Designing a helical minibinder against a 3-keto-disaccharide hydrolase domain protein

The starting design is a 69-residue minibinder that lays its first and third helices against a largely loop-built surface of the target, a 3-keto-disaccharide hydrolase domain-containing protein from the PVC group of bacteria. Nothing here is measured in a laboratory: every structure and every effect on binding is a model's prediction.

Target sequence: MNALRRALVVAVVAACSAAWAEDKKAGWKCIMPGKDLDGWTTKTPEKFKMEDGCLVGWQEDGKGGDIFTTEEFDNFELRFTYKMKWPANSGVWFRTGYQFDILKWTKPKTFSGAFYYPGCPTTFAFVNLDESIENRDDWNEGQVYANGDKIIMWLNGRKMGEATVNKIAKGKVGVQVHGGAGFKGMKITIKSIEIRPLAKDEGPTEPKK

Starting binder: GELTEEEMEQLAKENWDKIKKEFLGQYGLEEEDIETNEENYEDFLVDAETKLDIMAYIKLQEREREEEQ

Structure prediction before any mutation:
């Protein structure tokens, strides 16, 4: 086999290997902060820490804070595992300004799994009226699908709702510690945050219940 | 990019009533509960600052998208 034929064989093998490696790498990427919150930024570093491999957010003074990835994401599935110390108001930001809410809210009434963004005319694009879906004293699995303007959310394998919202196309992933005297002593503990980029017309992966 | 102080003031003016409505709804409060209770007022201001910071980010993203067209 001459040099040209050998080069062609190597190129074909490399292309097949890259496609196979891409298939094997297709899936979820961990975006948890590193030690000392590396990869994330916050104006309130005293409200966040890494502890036993978990991201922990808390406040004891009635003042809140947010932490955000330095990286931005456009079209993705996002999943995270969290646990709360109640009473609390918290949430996971995606595209910076959209929020998977983790709370108990009075007006309008909702429990965790509501879709919020600042300036939404109805406050939430959709709500969760079934308190039993969230494990109050144990781990919970949240999942978000965001592809183009379509947003879908799940809590513990239950679909919370879907909406078409054309406000934000790209942004950061974040965690909120909400201020307020009624939330003094709150804590959110996040065991994992994973993201999977989506192809243009790719549909959601239904989470297992 | 950052919003100027004037732009932040305008953003606050445009969104103040919405932010207040959201806060009152969160706690099941009426407007007078902010006016007559210092703790409620302090909580409202903290909430408003957070929401305005996020709204400023959204506005900067919109500006960047418009400049790319």
């Amino acid at each position: 086999m001459n040099a040209l034929r050998r080069a062609l064989v190597v190129a074909v093998v490399a292309a097949c290997s890259a496609a196979w490696a891409e298939d094997k790498k297709a899936g979820w990427k961990c975006i948890m902060p590193g030690k000392d919150l590396d990869g994330w930024t916050t104006k309130t570093p005293e409200k966040f820490k890494m502890e036993d491999g978990c991201l922990v957010g808390w406040q004891e003074d009635g003042k809140g804070g947010d932490i955000f990835t330095t990286e931005e994401f456009d079209n993705f599935e996002l999943r995270f595992t969290y646990k709360m110390k109640w009473p609390a108001n918290s949430g996971v930001w995606f595209r910076t300004g959209y929020q998977f809410d983790i709370l108990k809210w009075t007006k309008p009434k909702t429990f965790s799994g509501a879709f919020y963004y600042p300036g939404c005319p109805t406050t939430f694009a959709f709500v969760n009226l079934d308190e039993s879906i969230e494990n109050r004293d144990d781990w919970n699995e949240g999942q978000v699908y965001a592809n183009g303007d379509k947003i879908i959310m799940w809590l513990n394998g239950r679909k919370m709702g879907e909406a078409t919202v054309n406000k934000i196309a790209k942004g950061k992933v974040g965690v909120q510690v909400h201020g307020g005297a009624g939330f003094k002593g709150m804590k959110i503990t996040i065991k994992s945050i994973e993201i999977r980029p989506l192809a243009k017309d790719e549909g959601p992966t239904e989470p297992k219940k | 990019g950052e919003l100027t102080e004037e732009e932040m003031e305008q953003l606050a003016k445009e969104n103040w009533d919405k932010i207040k409505k959201e806060f009152l709804g969160q706690y099941g409060l009426e407007e007078e509960d902010i006016e007559t209770n210092e703790e409620n007022y302090e909580d409202f201001l903290v909430d408003a600052e957070t929401k305005l910071d996020i709204m400023a980010y959204i506005k900067l993203q919109e500006r960047e998208r418009e400049e790319e067209q």

On the binder's first helix, Glu22 hydrogen-bonds to target Tyr116, and Gly25 pairs backbones with target Lys107. On the third, Asp47 hydrogen-bonds to target His178, Ile54 rests against target Trp93 and Pro118, and Tyr57, Ile58 and Gln61 meet the region around target Thr96 and Ile168. Below, substituted residues are always the binder's, and the partners they touch are the target's.

In the mutant combining Ile54 to Val, Glu62 to Val and Arg65 to Leu, the predicted interaction is greatly weakened. No reliable pose emerges, so the new contacts are unknown. Glu62 and Arg65 only graze the target, which makes shortening Ile54 against Trp93 and Pro118 a suspect, though an unproven one.

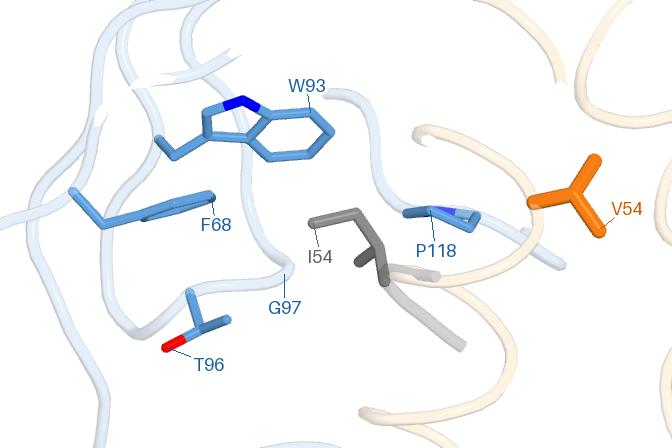
Ile54 to Val, laid onto the earlier pose near target Phe68, Trp93 and Pro118, with the old side chain gray, the new one orange and target residues blue. Only one of the repeated predictions is pictured each time, with dashes for its possible hydrogen bonds; the description keeps to bonds found in a majority of the models.

For Glu22 to Asp, the prediction is a gain in binding. The shorter acid trades Tyr116 for a hydrogen bond and close contact with Thr123, which binder Lys18 now also bonds. The charge is unchanged, so reach probably matters here. This becomes the best design so far.

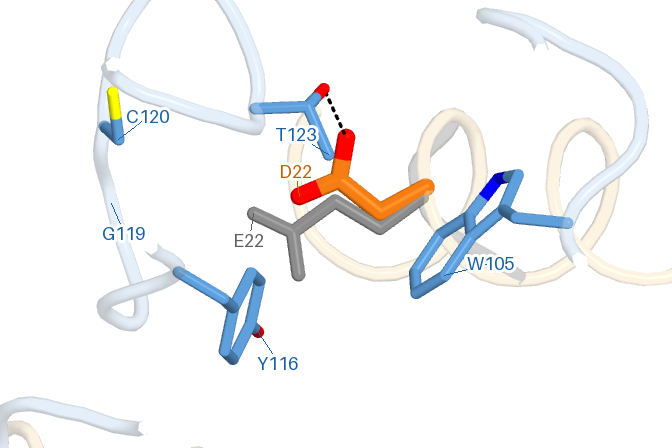
Glu22 to Asp, with target Trp105, Tyr116 and Thr123.

When Asp47 to Tyr and Tyr57 to Gly are modeled together, the complex is destabilized. Tyr47 touches His178 without the aspartate's hydrogen bond, while Gly57 gives up Glu72, Thr96 and Lys170. Either loss could be responsible, and neither substitution is kept.

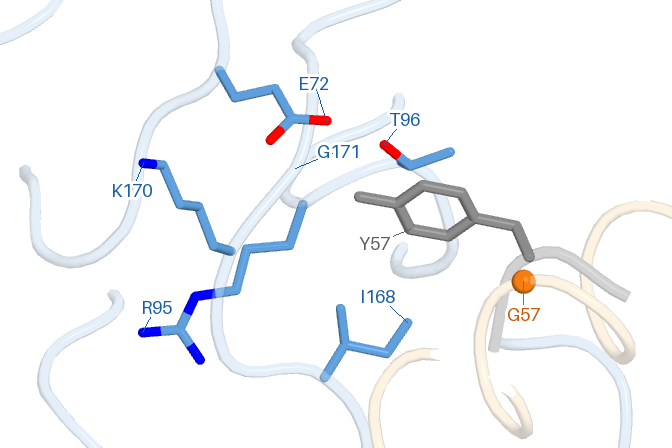
Tyr57 to Gly, with target Glu72, Thr96 and Lys170.

Lys21 to Arg leaves predicted binding about level with the best design so far. The lysine has no lasting partner, whereas arginine hydrogen-bonds to Thr123 and the backbone of Cys120 and Pro121. Binder Lys18 loses its own hold on those residues, so the changes may cancel. The lysine stays.

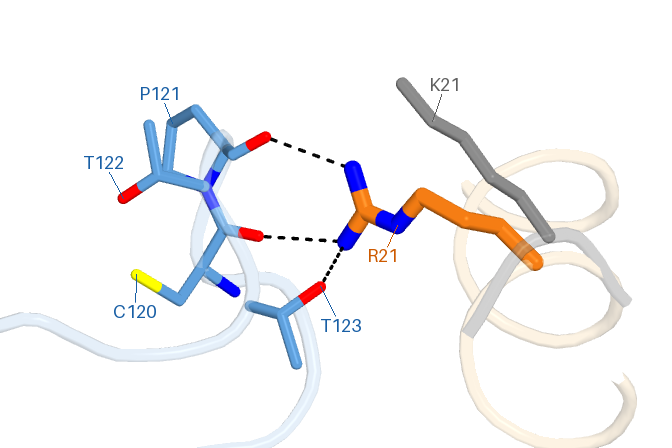
Lys21 to Arg, with target Cys120, Pro121 and Thr123.

With Val46 to Asn and Met55 to Leu, both on the third helix, the modeled interaction is strengthened. Position 46 shifts from grazing Gly64 to grazing Lys63, and leucine sits against Pro118 as methionine does. The contacts do not explain the gain, but both substitutions carry forward.

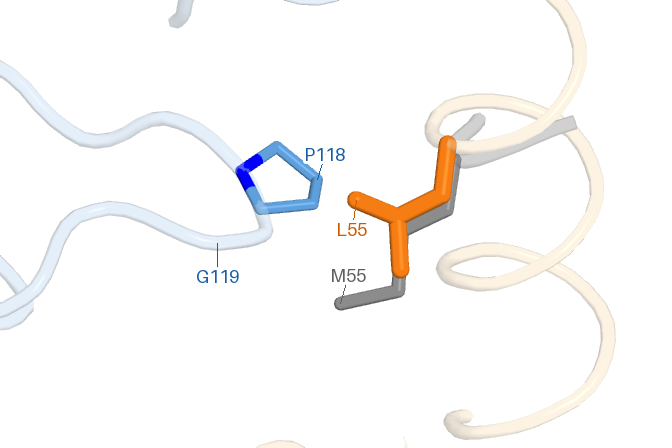
Met55 to Leu, with target Pro118 and Gly119.

The predicted result of Asp22 to Tyr, Asp43 to Leu and Tyr57 to Met is a large loss. Tyr22 spreads across Trp105, Tyr116 and Thr123 but drops the Thr123 hydrogen bond. Leu43 settles against Gly180, which the aspartate only brushes, and Met57 keeps Thr96 while losing Ile168 and the Lys170 backbone bond. Greasy contact may be poor compensation for these polar bonds.

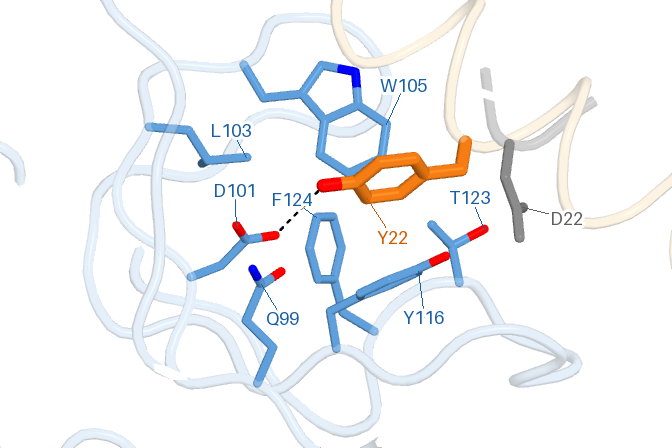
Asp22 to Tyr, with target Trp105, Tyr116 and Thr123.

Modeling Lys18 to Trp with Thr50 to Ser gives a less stable complex. Tryptophan covers Tyr116, Pro118 and Gly119 and retains the Cys120 backbone bond, but both it and binder Asp22 let go of Thr123. Ser50 loses a faint touch on Asp66. The bulky ring may disturb the polar arrangement around Thr123.

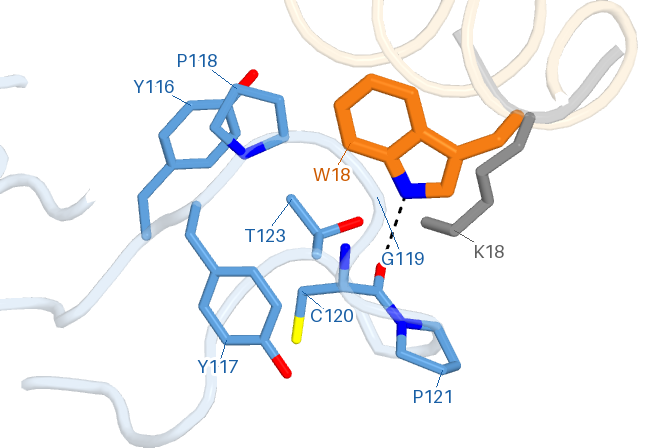
Lys18 to Trp, with target Tyr116, Pro118, Gly119 and Thr123.

Lys21 to Arg, now in the design carrying Asn46 and Leu55, improves predicted binding and is kept. Arginine again takes over from binder Lys18 at Cys120 and Thr123 and bonds the Pro121 backbone, while binder Asp43 gains a salt bridge to Lys63. Its guanidinium group suits a loop offering several acceptors. The contacts resemble the earlier attempt, so they do not explain the different outcome.

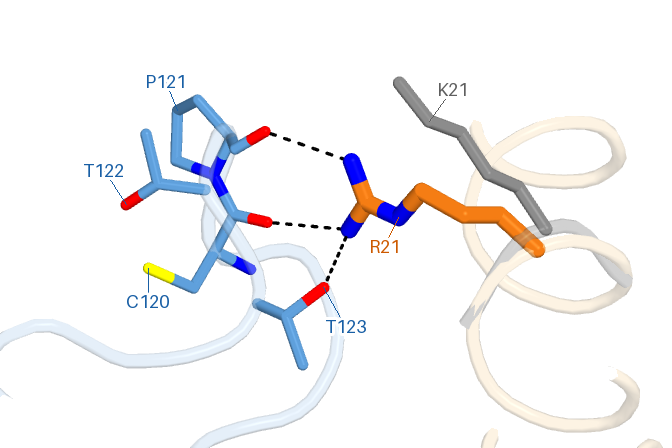
Lys21 to Arg, with target Cys120, Pro121, Thr122 and Thr123.

In the mutant with Ile58 to Glu, Gln61 to Leu and Arg65 to Tyr, the predicted interaction is much weaker. Glu58 keeps Ile168 and forms a salt bridge with Lys167. However, leucine cannot make glutamine's bonds to the Ala169 and Lys170 backbone, and Tyr65 loses arginine's bond to Asn166. Those losses plausibly outweigh the new charge pair.

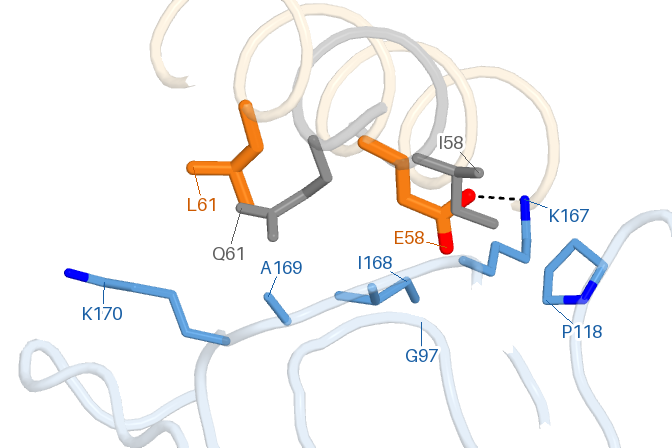
Ile58 to Glu and Gln61 to Leu, with target Lys167, Ile168, Ala169 and Lys170.

Ile58 to Val alone is a predicted loss. The smaller side chain keeps Ile168 but no longer reaches Lys167, and binder Tyr57 slips off Ile168. In this pose, the extra carbon seems to help fill the interface, and isoleucine stays.

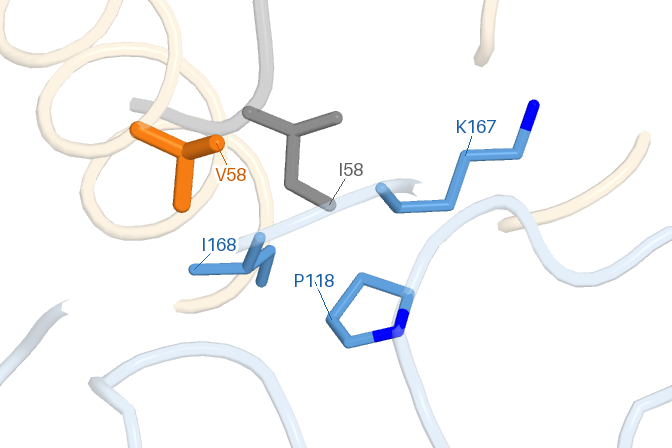
Ile58 to Val, with target Lys167 and Ile168.

When Lys18 to Tyr, Asp43 to Glu and Gln61 to Lys are modeled, the complex is strongly destabilized. Tyr18 adds Pro121 to its Gly119 contact, and Glu43 exchanges the Lys63 salt bridge for Gly180 and Ala181. Lys61 pairs with Glu72 but abandons Ile168 and the Ala169 and Lys170 backbone. Again, a new salt bridge appears not to cover the losses.

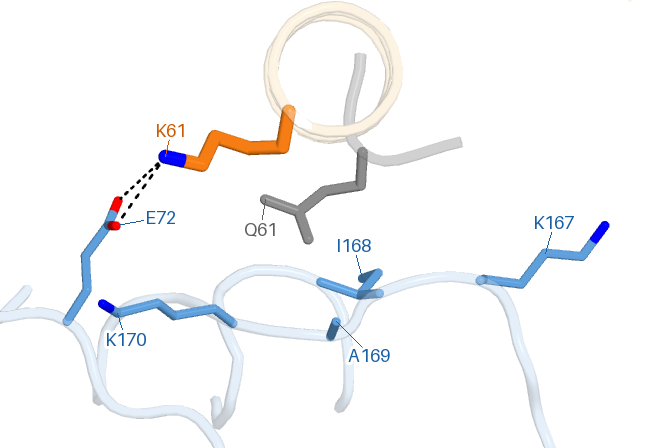
Gln61 to Lys, with target Glu72, Ala169 and Lys170.

Together, Tyr57 to Asp, Ile58 to Val and Gln61 to Glu improve predicted binding, giving a new best design so far. The pose shifts. Asp57 only brushes Thr96, giving up the tyrosine's wider contacts, and Val58 now lies against Thr96 and Ile168. Glu61 leaves the Ala169 and Lys170 backbone to hydrogen-bond with Thr96 and form a salt bridge with Lys172, despite the like charge of Glu72 nearby. Valine is unfavorable alone, so the benefit presumably comes from its companions or the new seating.

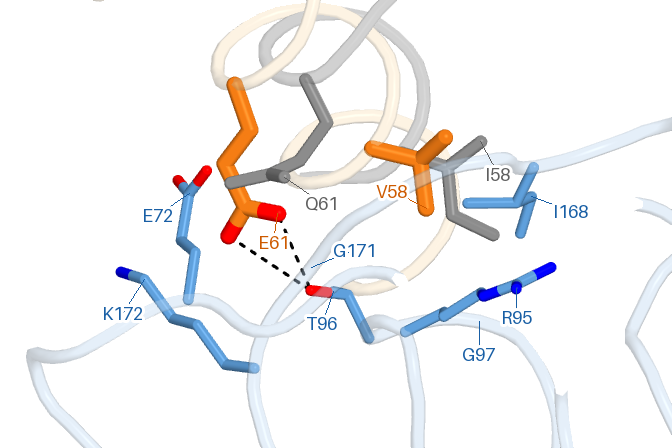
Gln61 to Glu and Ile58 to Val, with the old binder laid onto the new pose near target Glu72, Thr96, Ile168 and Lys172.

With Gly25 to Ser and Asp47 to Thr, the modeled interaction is sharply weakened. Serine retains the Lys107 backbone pairing and adds bonds to Trp105 and Lys107, but binder Gln26 loses its backbone pairing with Thr106. Thr47 and binder Lys51 both lose hydrogen bonds to His178. Crowding at position 25 and the missing carboxylate are both possible causes.

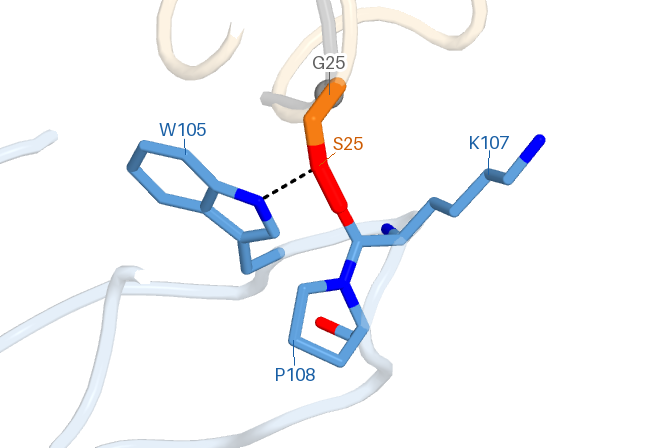
Gly25 to Ser, with target Trp105, Lys107 and Pro108.

The prediction for Val58 to Leu with Glu61 to Trp is a loss. Leucine keeps valine's partners and adds Gly97. Tryptophan bonds Glu72 and leans on Lys170, but gives up Thr96 and Lys172, and binder Arg65 loses its salt bridge to Glu72. The added bulk seems a poor exchange for that polar network.

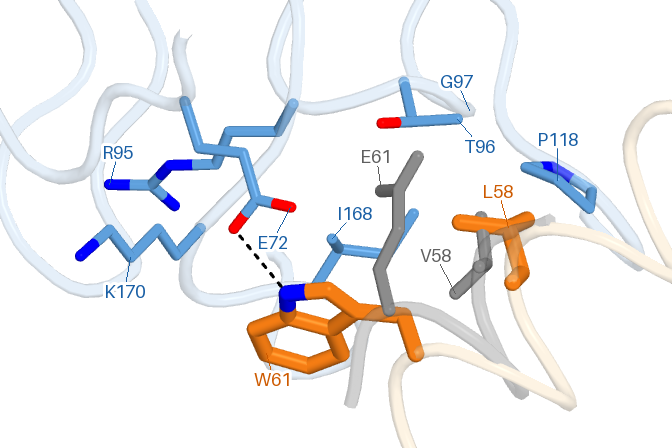
Val58 to Leu and Glu61 to Trp, with target Glu72, Thr96, Ile168 and Lys170.

Modeled together, Gln10 to Glu, Asp22 to Glu and Glu61 to Gln destabilize the complex. Position 10 has no steady partner either way. Glu22 swings from Thr123 back to Tyr116, undoing an earlier favorable change, and Gln61 keeps the Thr96 bond but cannot form the Lys172 salt bridge. Both reversions may contribute.

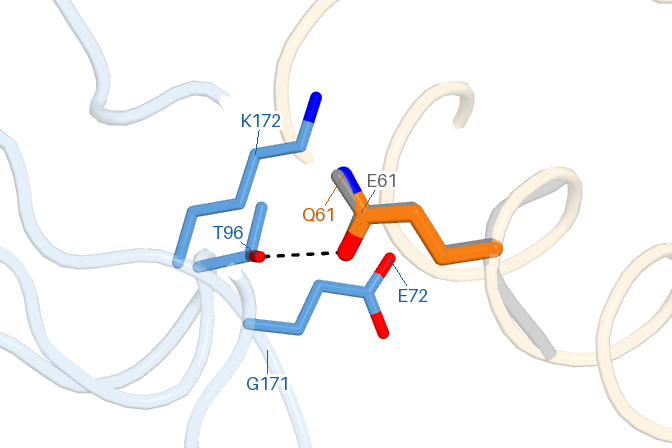
Glu61 to Gln, with target Glu72, Thr96 and Lys172.

Val58 to Ile with Glu61 to Gln leaves predicted binding far below the best design so far. Isoleucine trades Thr96 for Lys167, and glutamine leaves Thr96 and Lys172 for the Ala169 and Lys170 backbone. These are their old contacts, but without Tyr57 alongside, which suggests that positions 57, 58 and 61 work as a set.

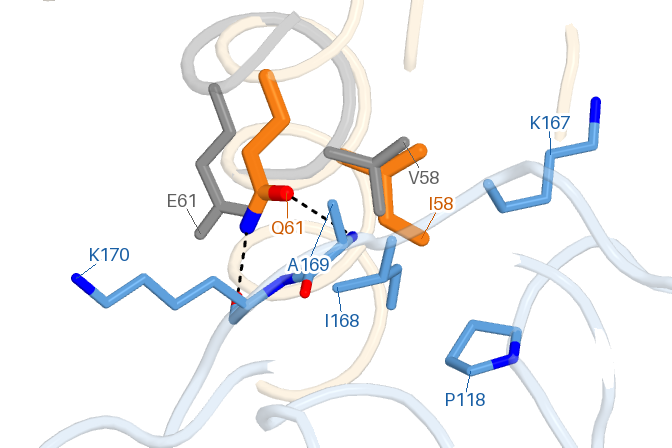
Glu61 to Gln and Val58 to Ile, with the old binder laid onto the new pose near target Lys167, Ile168, Ala169 and Lys170.

In the Lys18 to Val mutant, the predicted interaction is essentially preserved. Valine only skims Gly119, against which lysine rests, suggesting that this position matters little once binder Arg21 is present. The substitution is not adopted.

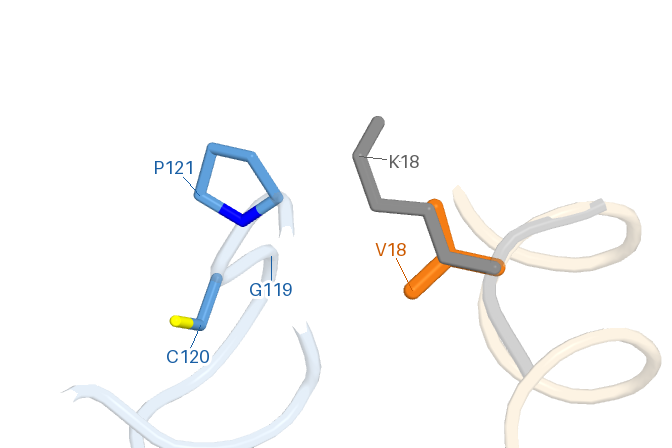
Lys18 to Val, with target Gly119, Cys120 and Pro121.

The best design overall carries Arg21, Asp22, Asn46, Leu55, Asp57, Val58 and Glu61. It is predicted to bind far better than the start, with a confidently modeled interface.

Final binder: GELTEEEMEQLAKENWDKIKRDFLGQYGLEEEDIETNEENYEDFLNDAETKLDILADVKLEEREREEEQ

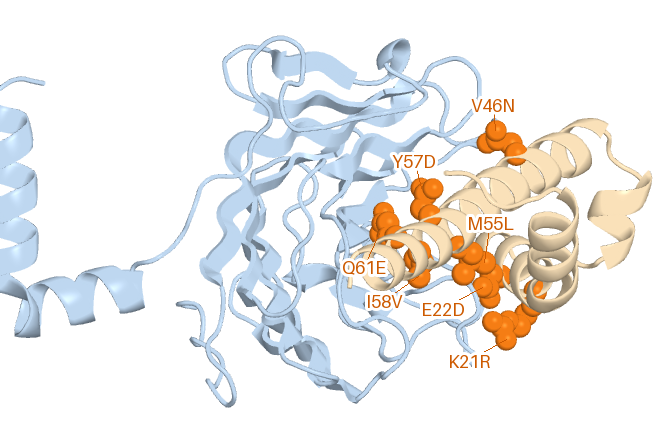
The whole final complex, with the target pale blue, the binder pale orange and side chains that differ from the start as orange spheres.

On the binder's first helix, the predictions favor a short acid at 22 for target Thr123 and arginine at 21 for the neighboring loop backbone, although arginine's benefit depends on background. Gly25 and Gln26 pair with the backbone of target Lys107 and Thr106. On the third helix, the favored design keeps Asp47 and Lys51 at target His178, with hydrophobic Ile54 against target Phe68 and Trp93 and Leu55 against target Pro118. Further along, it combines Asp57, a compact Val58 and an acidic Glu61 that reaches target Thr96 and Lys172.

The predictions argue against aromatic residues at 18 or 22, replacing Gly25 or Asp47, shortening Ile54, and removing the charge at 61 once Asp57 is in place. These warnings come from combined substitutions, so individual blame is uncertain. Across the series, extra bulk or a new salt bridge tends not to pay when existing hydrogen bonds are lost, and neighboring positions are best judged together.